Substitutions in a nanobody against a PqqD family protein

Target, a PqqD family protein from an Oscillospiraceae bacterium: MMKGKKMKIKDGFVKCKIGEKYLVVTTGELGKTNNIMIELNETSSDIWDGVAAGLSTTEIAAKLCEKYAISAEKAQADTDKIIGNMKDAGIFE

Starting nanobody, numbered sequentially along the chain: QVQLVESGGGLVQAGGSLRLSCTASGYTFSFSTLAWYRQAPGKERELVAAISIDGSTNYADSVKGRFTISRDNTKNTVSLQMDSLKPEDTAVYYCNALRRFGPYGIFMYFWGQGTQVTVSS

Predicted structure:
Amino acid sequence: MMKGKKMKIKDGFVKCKIGEKYLVVTTGELGKTNNIMIELNETSSDIWDGVAAGLSTTEIAAKLCEKYAISAEKAQADTDKIIGNMKDAGIFE
Amino acid sequence: QVQLVESGGGLVQAGGSLRLSCTASGYTFSFSTLAWYRQAPGKERELVAAISIDGSTNYADSVKGRFTISRDNTKNTVSLQMDSLKPEDTAVYYCNALRRFGPYGIFMYFWGQGTQVTVSS
């Protein structure tokens, strides 16, 4: 459903690594109206990075498949689920 | 847009009581763990009380027996009843909502702007 559609993360999210965790905070105009902090595990952070770089879900899944040595089917399923979670959380434009 | 708005702070004498309230707009509390944090000048923000979706509560040792957290999902509100207040309770109190999105570790924290509580001796 999100393939080939606009997966653009709202302007104003900034991701950083603190210890073993990835945190995303709101800045700028988004931060003025939303006081949000997002914690991501490594896999969700990788998917976030792929979306931010403009990759399709298929391209993101390919990177996960290589990095985590998992099946293409599992990589695609995990990618699609995380993208759906990001959509439900209001992260996209 | 999501906004959490605290109210009920103020100046109170030691031994007194205050009730803080937090209401959300643009967000529904019913699927979130709700919490109150506080931060005194020069100190790190600390958890005071939390209430889970099922109503289970957790309190910092320093406030057990004196503070009570409650939630009303129909009014989209979380409250903190603070009794037997001490000067040590002086801080800015922040409302917090945590929502977990799926099993893949997306945790989203929403914060209020804070309300000042000052307890004089």

All structures and binding outcomes here are computer predictions, not measurements.

1. After Phe101→Tyr, Gly105→Tyr, Ile106→Met and Tyr109→His, all in CDR3, the binder shows a predicted gain in affinity. Tyr105 adds a ring where glycine had no side chain, packing on target Lys81 and Ile82 and hydrogen-bonding to Asp78, displacing binder Tyr104. Met106 extends its hydrophobic reach to target Ile38, Met86 and Ile91. Tyr101 loses some contact, and His109 keeps its predecessor's hydrogen bonds. Fuller packing may explain the gain, and all four enter the working design.

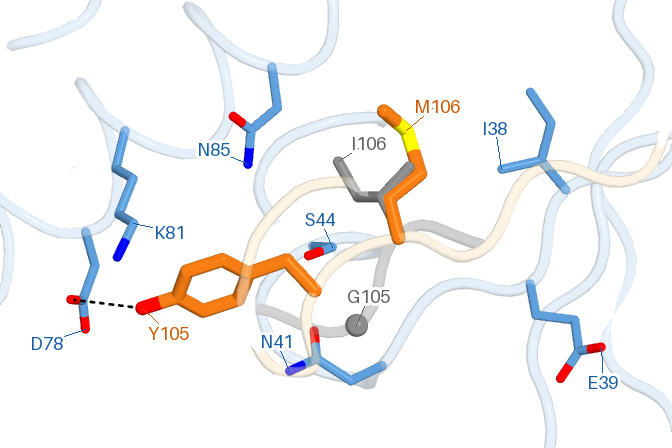
Ile106→Met and Gly105→Tyr near target Ile38, Asp78 and Lys81, with old side chains gray, new ones orange and target residues blue. Each close-up shows one of several predicted models, with close polar atoms joined by dashes; the discussion ignores those that don't recur across predictions.

2. Tyr104→Gln, Met106→Trp, His109→Gln and Phe110→Asn together are predicted to destabilize the complex severely. Trp106 does reach target Trp48, but Gln109 drops the hydrogen bond to Glu39, and small, polar Asn110 only grazes Ile36, where phenylalanine packed. Those losses plausibly dominate, though this step cannot separate them.

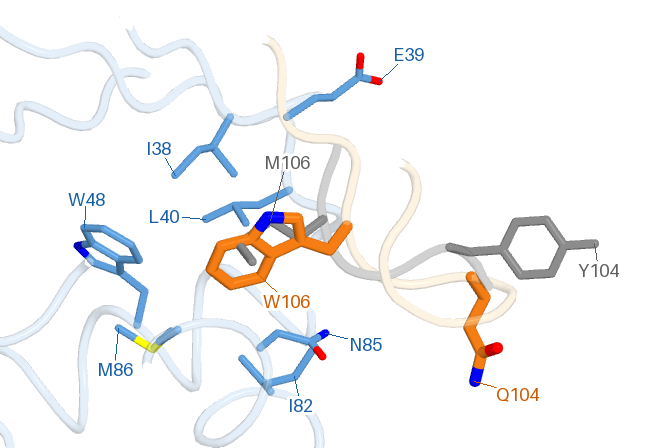
Met106→Trp and Tyr104→Gln, with target Ile38, Leu40 and Trp48.

3. The computed consequence of Gly102→Asp, Tyr105→Ser, Phe107→Gly and Met108→Val is preserved binding. All three truncations shed side-chain contacts but leave the backbone hydrogen bonds to target Glu39 and Asn41. Meanwhile, binder Asp102, Arg99 and Arg100 form salt bridges with target Lys81, Asp88 and Glu39, respectively. Charge pairing may offset the lost packing, and the working design stays unchanged.

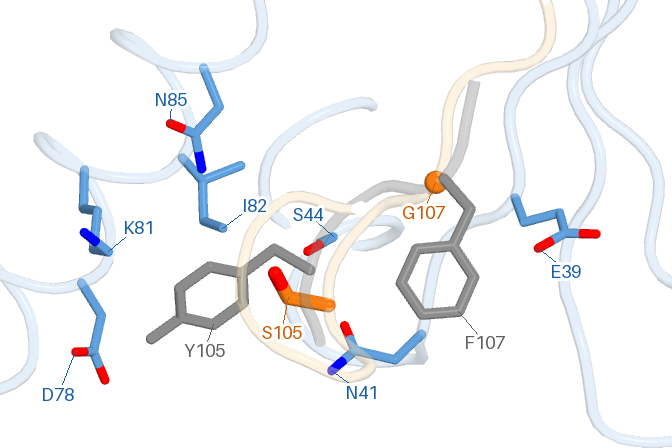
Tyr105→Ser and Phe107→Gly, with target Glu39, Asn41 and Asp78.

4. Predicted binding after Phe107→Tyr is on par with the working design. The ring no longer packs on target Glu39, but the backbone hydrogen bond survives, and the added hydroxyl finds no partner. Phe107 stays.

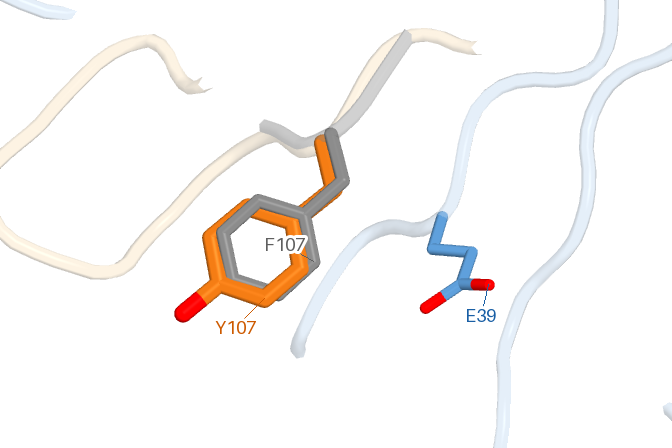
Phe107→Tyr beside target Glu39.

5. After Tyr101→Arg, the binder shows a large predicted loss in affinity. Tyrosine lay against Asn85 and Ala89 on a target helix, and the variant cannot be placed reliably, so its contacts are unknown. A flexible, charged chain is probably a poor replacement for that flat ring, even with target Asp88 nearby.

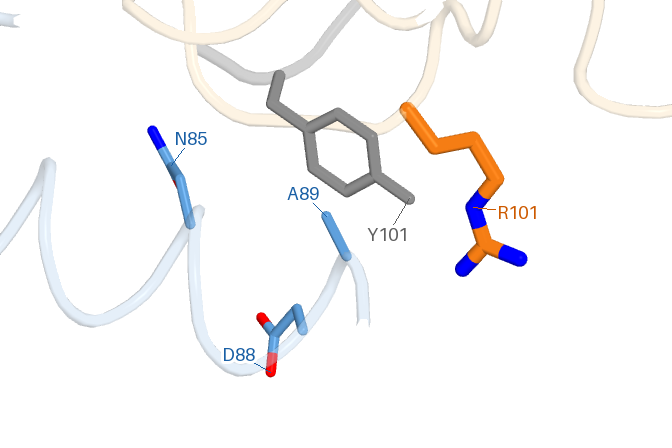
Tyr101→Arg laid onto the earlier design's pose, with target Asn85, Asp88 and Ala89.

6. Phe107→Trp with Met108→Val is predicted to stabilize the complex. Trp107 keeps the packing and backbone bond to target Glu39, while Val108, a β-branched residue suited to strands, touches only Ile38, giving up Ile36 and Ala89. As in step 3, which also had valine here, binder Arg99 and Tyr101 both engage target Asp88. Binder Tyr104 reclaims target Asp78 as Tyr105 shifts toward Glu39. The benefit may lie in this reseating of the loop, and both substitutions are carried forward.

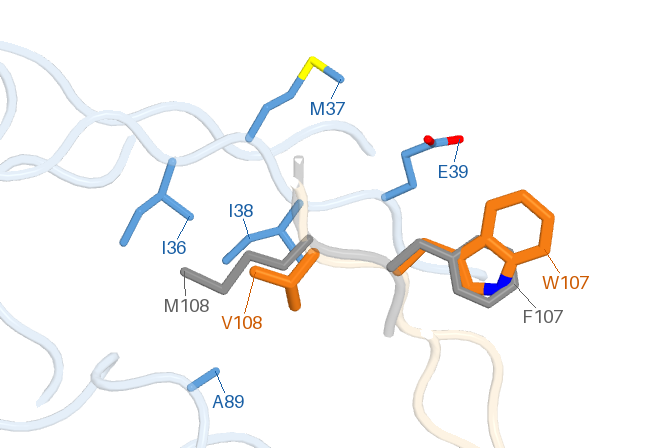
Met108→Val and Phe107→Trp, with target Ile36, Ile38 and Glu39.

7. The modelled outcome of Arg99→Lys, Gly102→Ser, Tyr104→Asn and Val108→Ala is much weaker binding. Lys99 keeps the charge but not the salt bridge to target Asp88, and binder Tyr101 loses its bond there too. Asn104 gives up the ring's packing, Ala108 trades target Ile38 for Ile36, and Ser102 adds only glancing contact. Losing the Asp88 pairing is one likely cause.

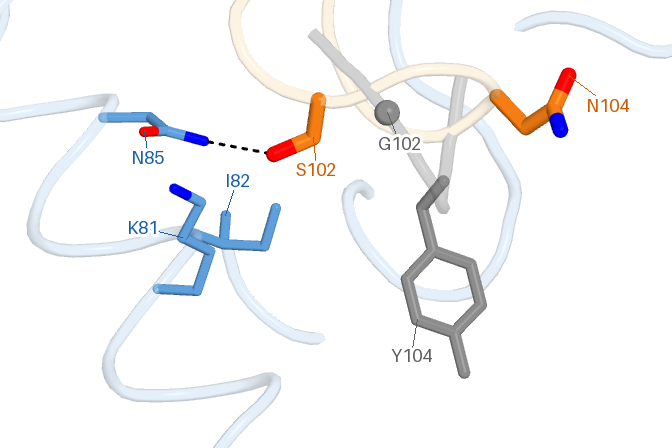
Tyr104→Asn and Gly102→Ser, with the old binder laid onto the new pose near target Lys81, Ile82 and Asn85.

8. With Tyr104→Asp, predicted binding is level with the working design. The tyrosine's contacts with target Thr43, Asp78 and Ile82 give way to a hydrogen bond to Asn41, while binder Met106 picks up target Ile38 and Ile91. The ring seems dispensable, perhaps through this compensation, but Tyr104 is retained.

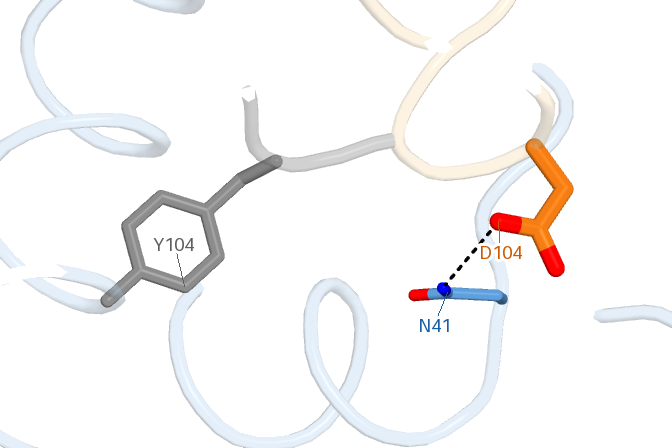
Tyr104→Asp beside target Asn41, with the old binder laid onto the new pose.

9. After Tyr101→His, Gly102→Ala, Tyr104→Arg and Tyr105→Met, the binder is expected to lose affinity. Met105 covers the target patch at Thr43, Asp78 and Ile82 that Arg104 vacates, and Ala102 contributes little contact. The smaller His101 holds Asn85 but lets go of Asp88 and Ala89, and binder His109 loses its bond to target Glu39. The repacking apparently cannot make up for these losses.

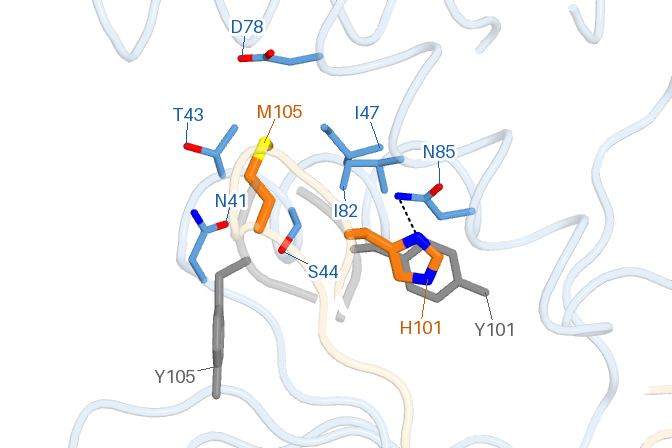
Tyr105→Met and Tyr101→His, with target Thr43, Asp78, Ile82 and Asn85.

10. Tyr101→Trp, Tyr104→His, Tyr105→Asn and Val108→Ile are predicted to destabilize the complex greatly. Ile108 adds packing on target Ile36, but Trp101 leaves Asp88 for Ile38, Leu40 and Met86, and binder Met106 loses Asn85 and Met86. Asn105 forfeits its backbone bonds, His104 only brushes target Asn41, and binder Arg99 loses its salt bridge. The bulky indole may be crowding the loop out of position, though it is not tested alone.

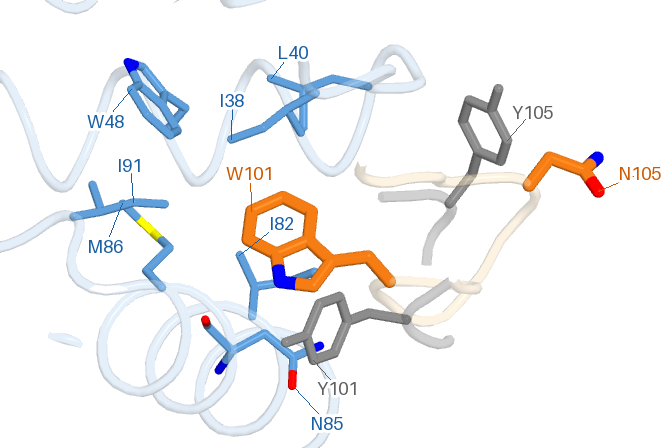
Tyr101→Trp and Tyr105→Asn, with target Ile38, Leu40, Asn85 and Met86.

11. Tyr104→His alone leaves computed binding essentially intact. Histidine abandons the tyrosine's contacts and just skims target Asn41, while binder Met106 regains target Ile38. This position again looks tolerant, so the loss in step 10 probably needs the other substitutions. The working design keeps Tyr104.

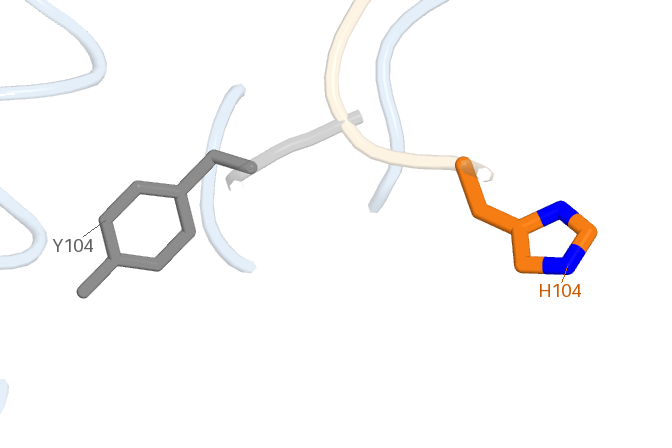
Tyr104→His with the old binder laid onto the new pose and no target residue close enough to draw.

12. Predicted binding after Tyr101→Glu and Tyr105→His is worse than that of the working design. Glu101 keeps target Asn85 but loses Asp88 and Ala89. His105 holds Asn41 but drops Glu39 and Ser44. Both positions shed hydrogen bonds, so either could contribute.

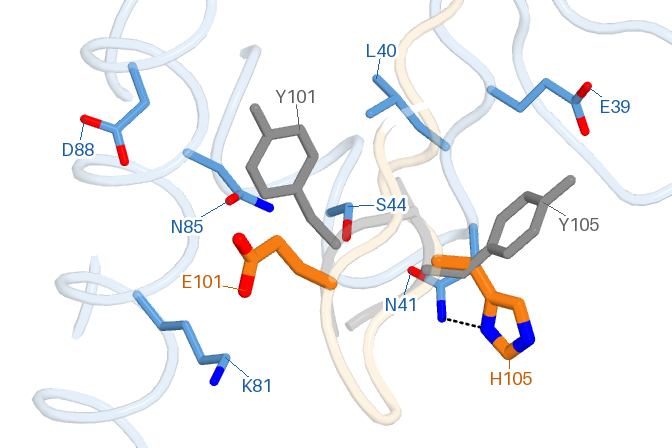
Tyr105→His and Tyr101→Glu, with target Glu39, Asn41, Asn85 and Asp88.

13. After Tyr101→Glu alone, the predicted loss in affinity is large. Glutamate packs on target Lys81 and Asn85, but cannot supply the ring's cover over Ala89 and is probably repelled by Asp88. It could therefore account for the loss in step 12, although the contacts do not show why adding His105 softens it.

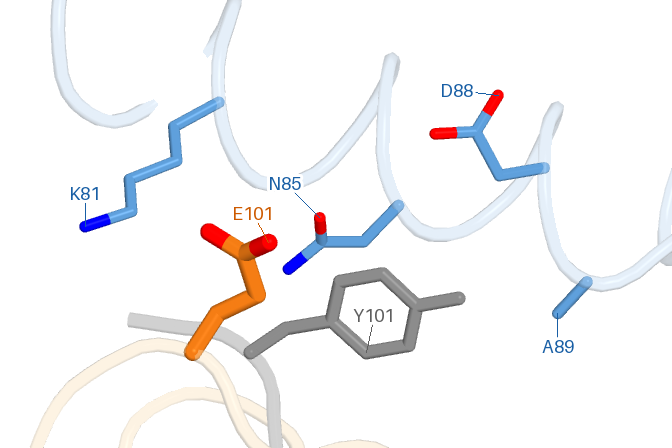
Tyr101→Glu, with target Lys81, Asn85, Asp88 and Ala89.

14. Phe110→Trp is predicted to stabilize the complex. The larger ring keeps target Ile36 and also reaches Ala89, spanning strand and helix with no other contact changing. Extra buried nonpolar surface is the likely reason, and Trp110 joins the working design.

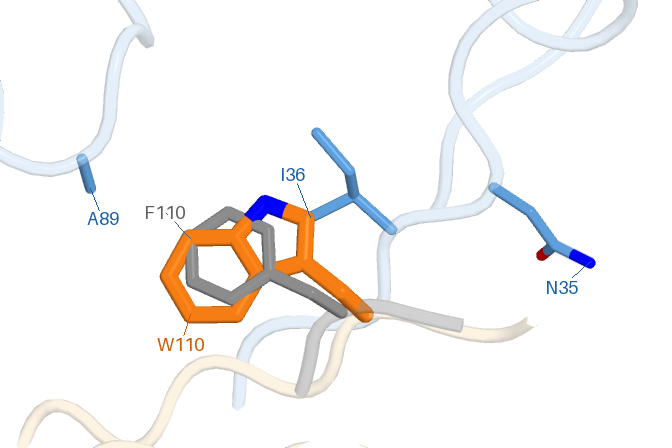
Phe110→Trp, with target Asn35, Ile36 and Ala89.

15. The computed consequence of Tyr101→Glu, now with Trp110 present, is sharply weakened binding. Glutamate touches only target Asn85. Binder Val108 spreads onto target Ile36 and Ala89, but this evidently does not replace the tyrosine's packing and hydrogen bond to Asp88.

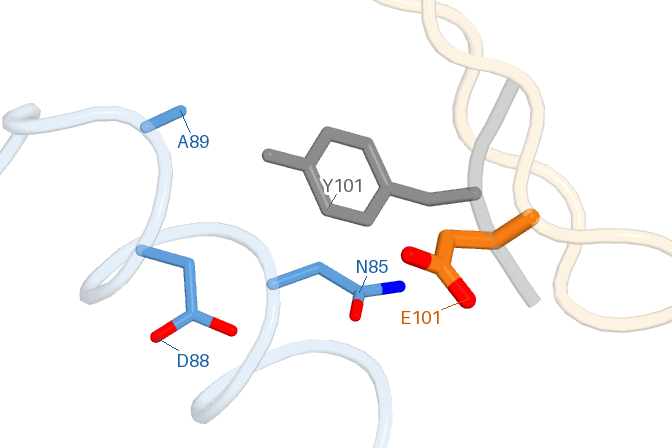
Tyr101→Glu in the Trp110 background, with target Asn85, Asp88 and Ala89.

16. Predicted binding after Arg99→Phe, also in CDR3, is far worse than that of the working design. Phenylalanine cannot form the salt bridge to target Asp88 and finds no lasting contact. Binder Tyr101 loses its bond to Asp88 as well, as it did with lysine in step 7, suggesting that arginine's guanidinium helps organize this corner.

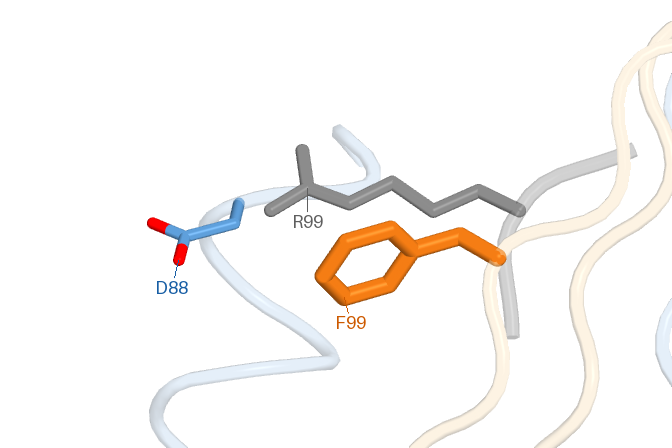
Arg99→Phe beside target Asp88.

The best design comes from step 14, with a confidently modelled interface and far better predicted binding than the start: QVQLVESGGGLVQAGGSLRLSCTASGYTFSFSTLAWYRQAPGKERELVAAISIDGSTNYADSVKGRFTISRDNTKNTVSLQMDSLKPEDTAVYYCNALRRYGPYYMWVHWWGQGTQVTVSS

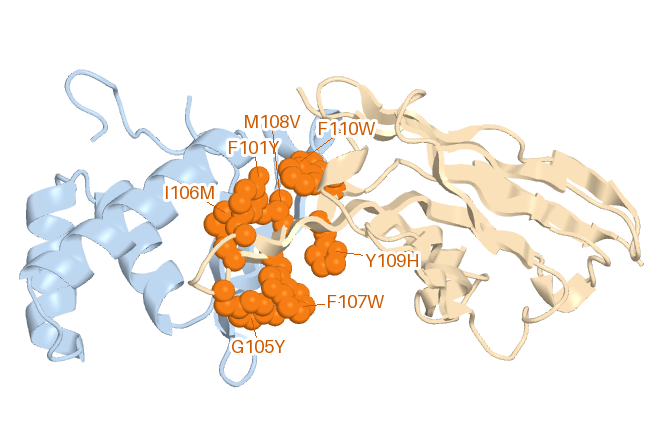
The whole final complex, with the target pale blue, the binder pale orange and side chains that differ from the start as orange spheres.

The predictions favor a CDR3 that runs along the target's strand, with binder residues 105, 107, 109 and framework Trp111 making backbone hydrogen bonds to Asn41, Glu39, Met37 and Asn35. On the target helix they favor Arg99 paired with Asp88, and Tyr101 bonded to the same carboxylate while lying over Asn85 and Ala89. Between strand and helix they favor nonpolar side chains, most clearly Trp110 across target Ile36 and Ala89. Tyr105, Met106, Trp107, Val108 and His109 belong to improved combinations, but none is tested alone.

Binder position 104 tolerates aspartate or histidine, and 107 tolerates an added hydroxyl. The predictions argue against either charge at 101 and against losing the arginine at 99, and, less firmly, against a small polar residue at 110 or bulk that pushes the loop off its backbone hydrogen bonds.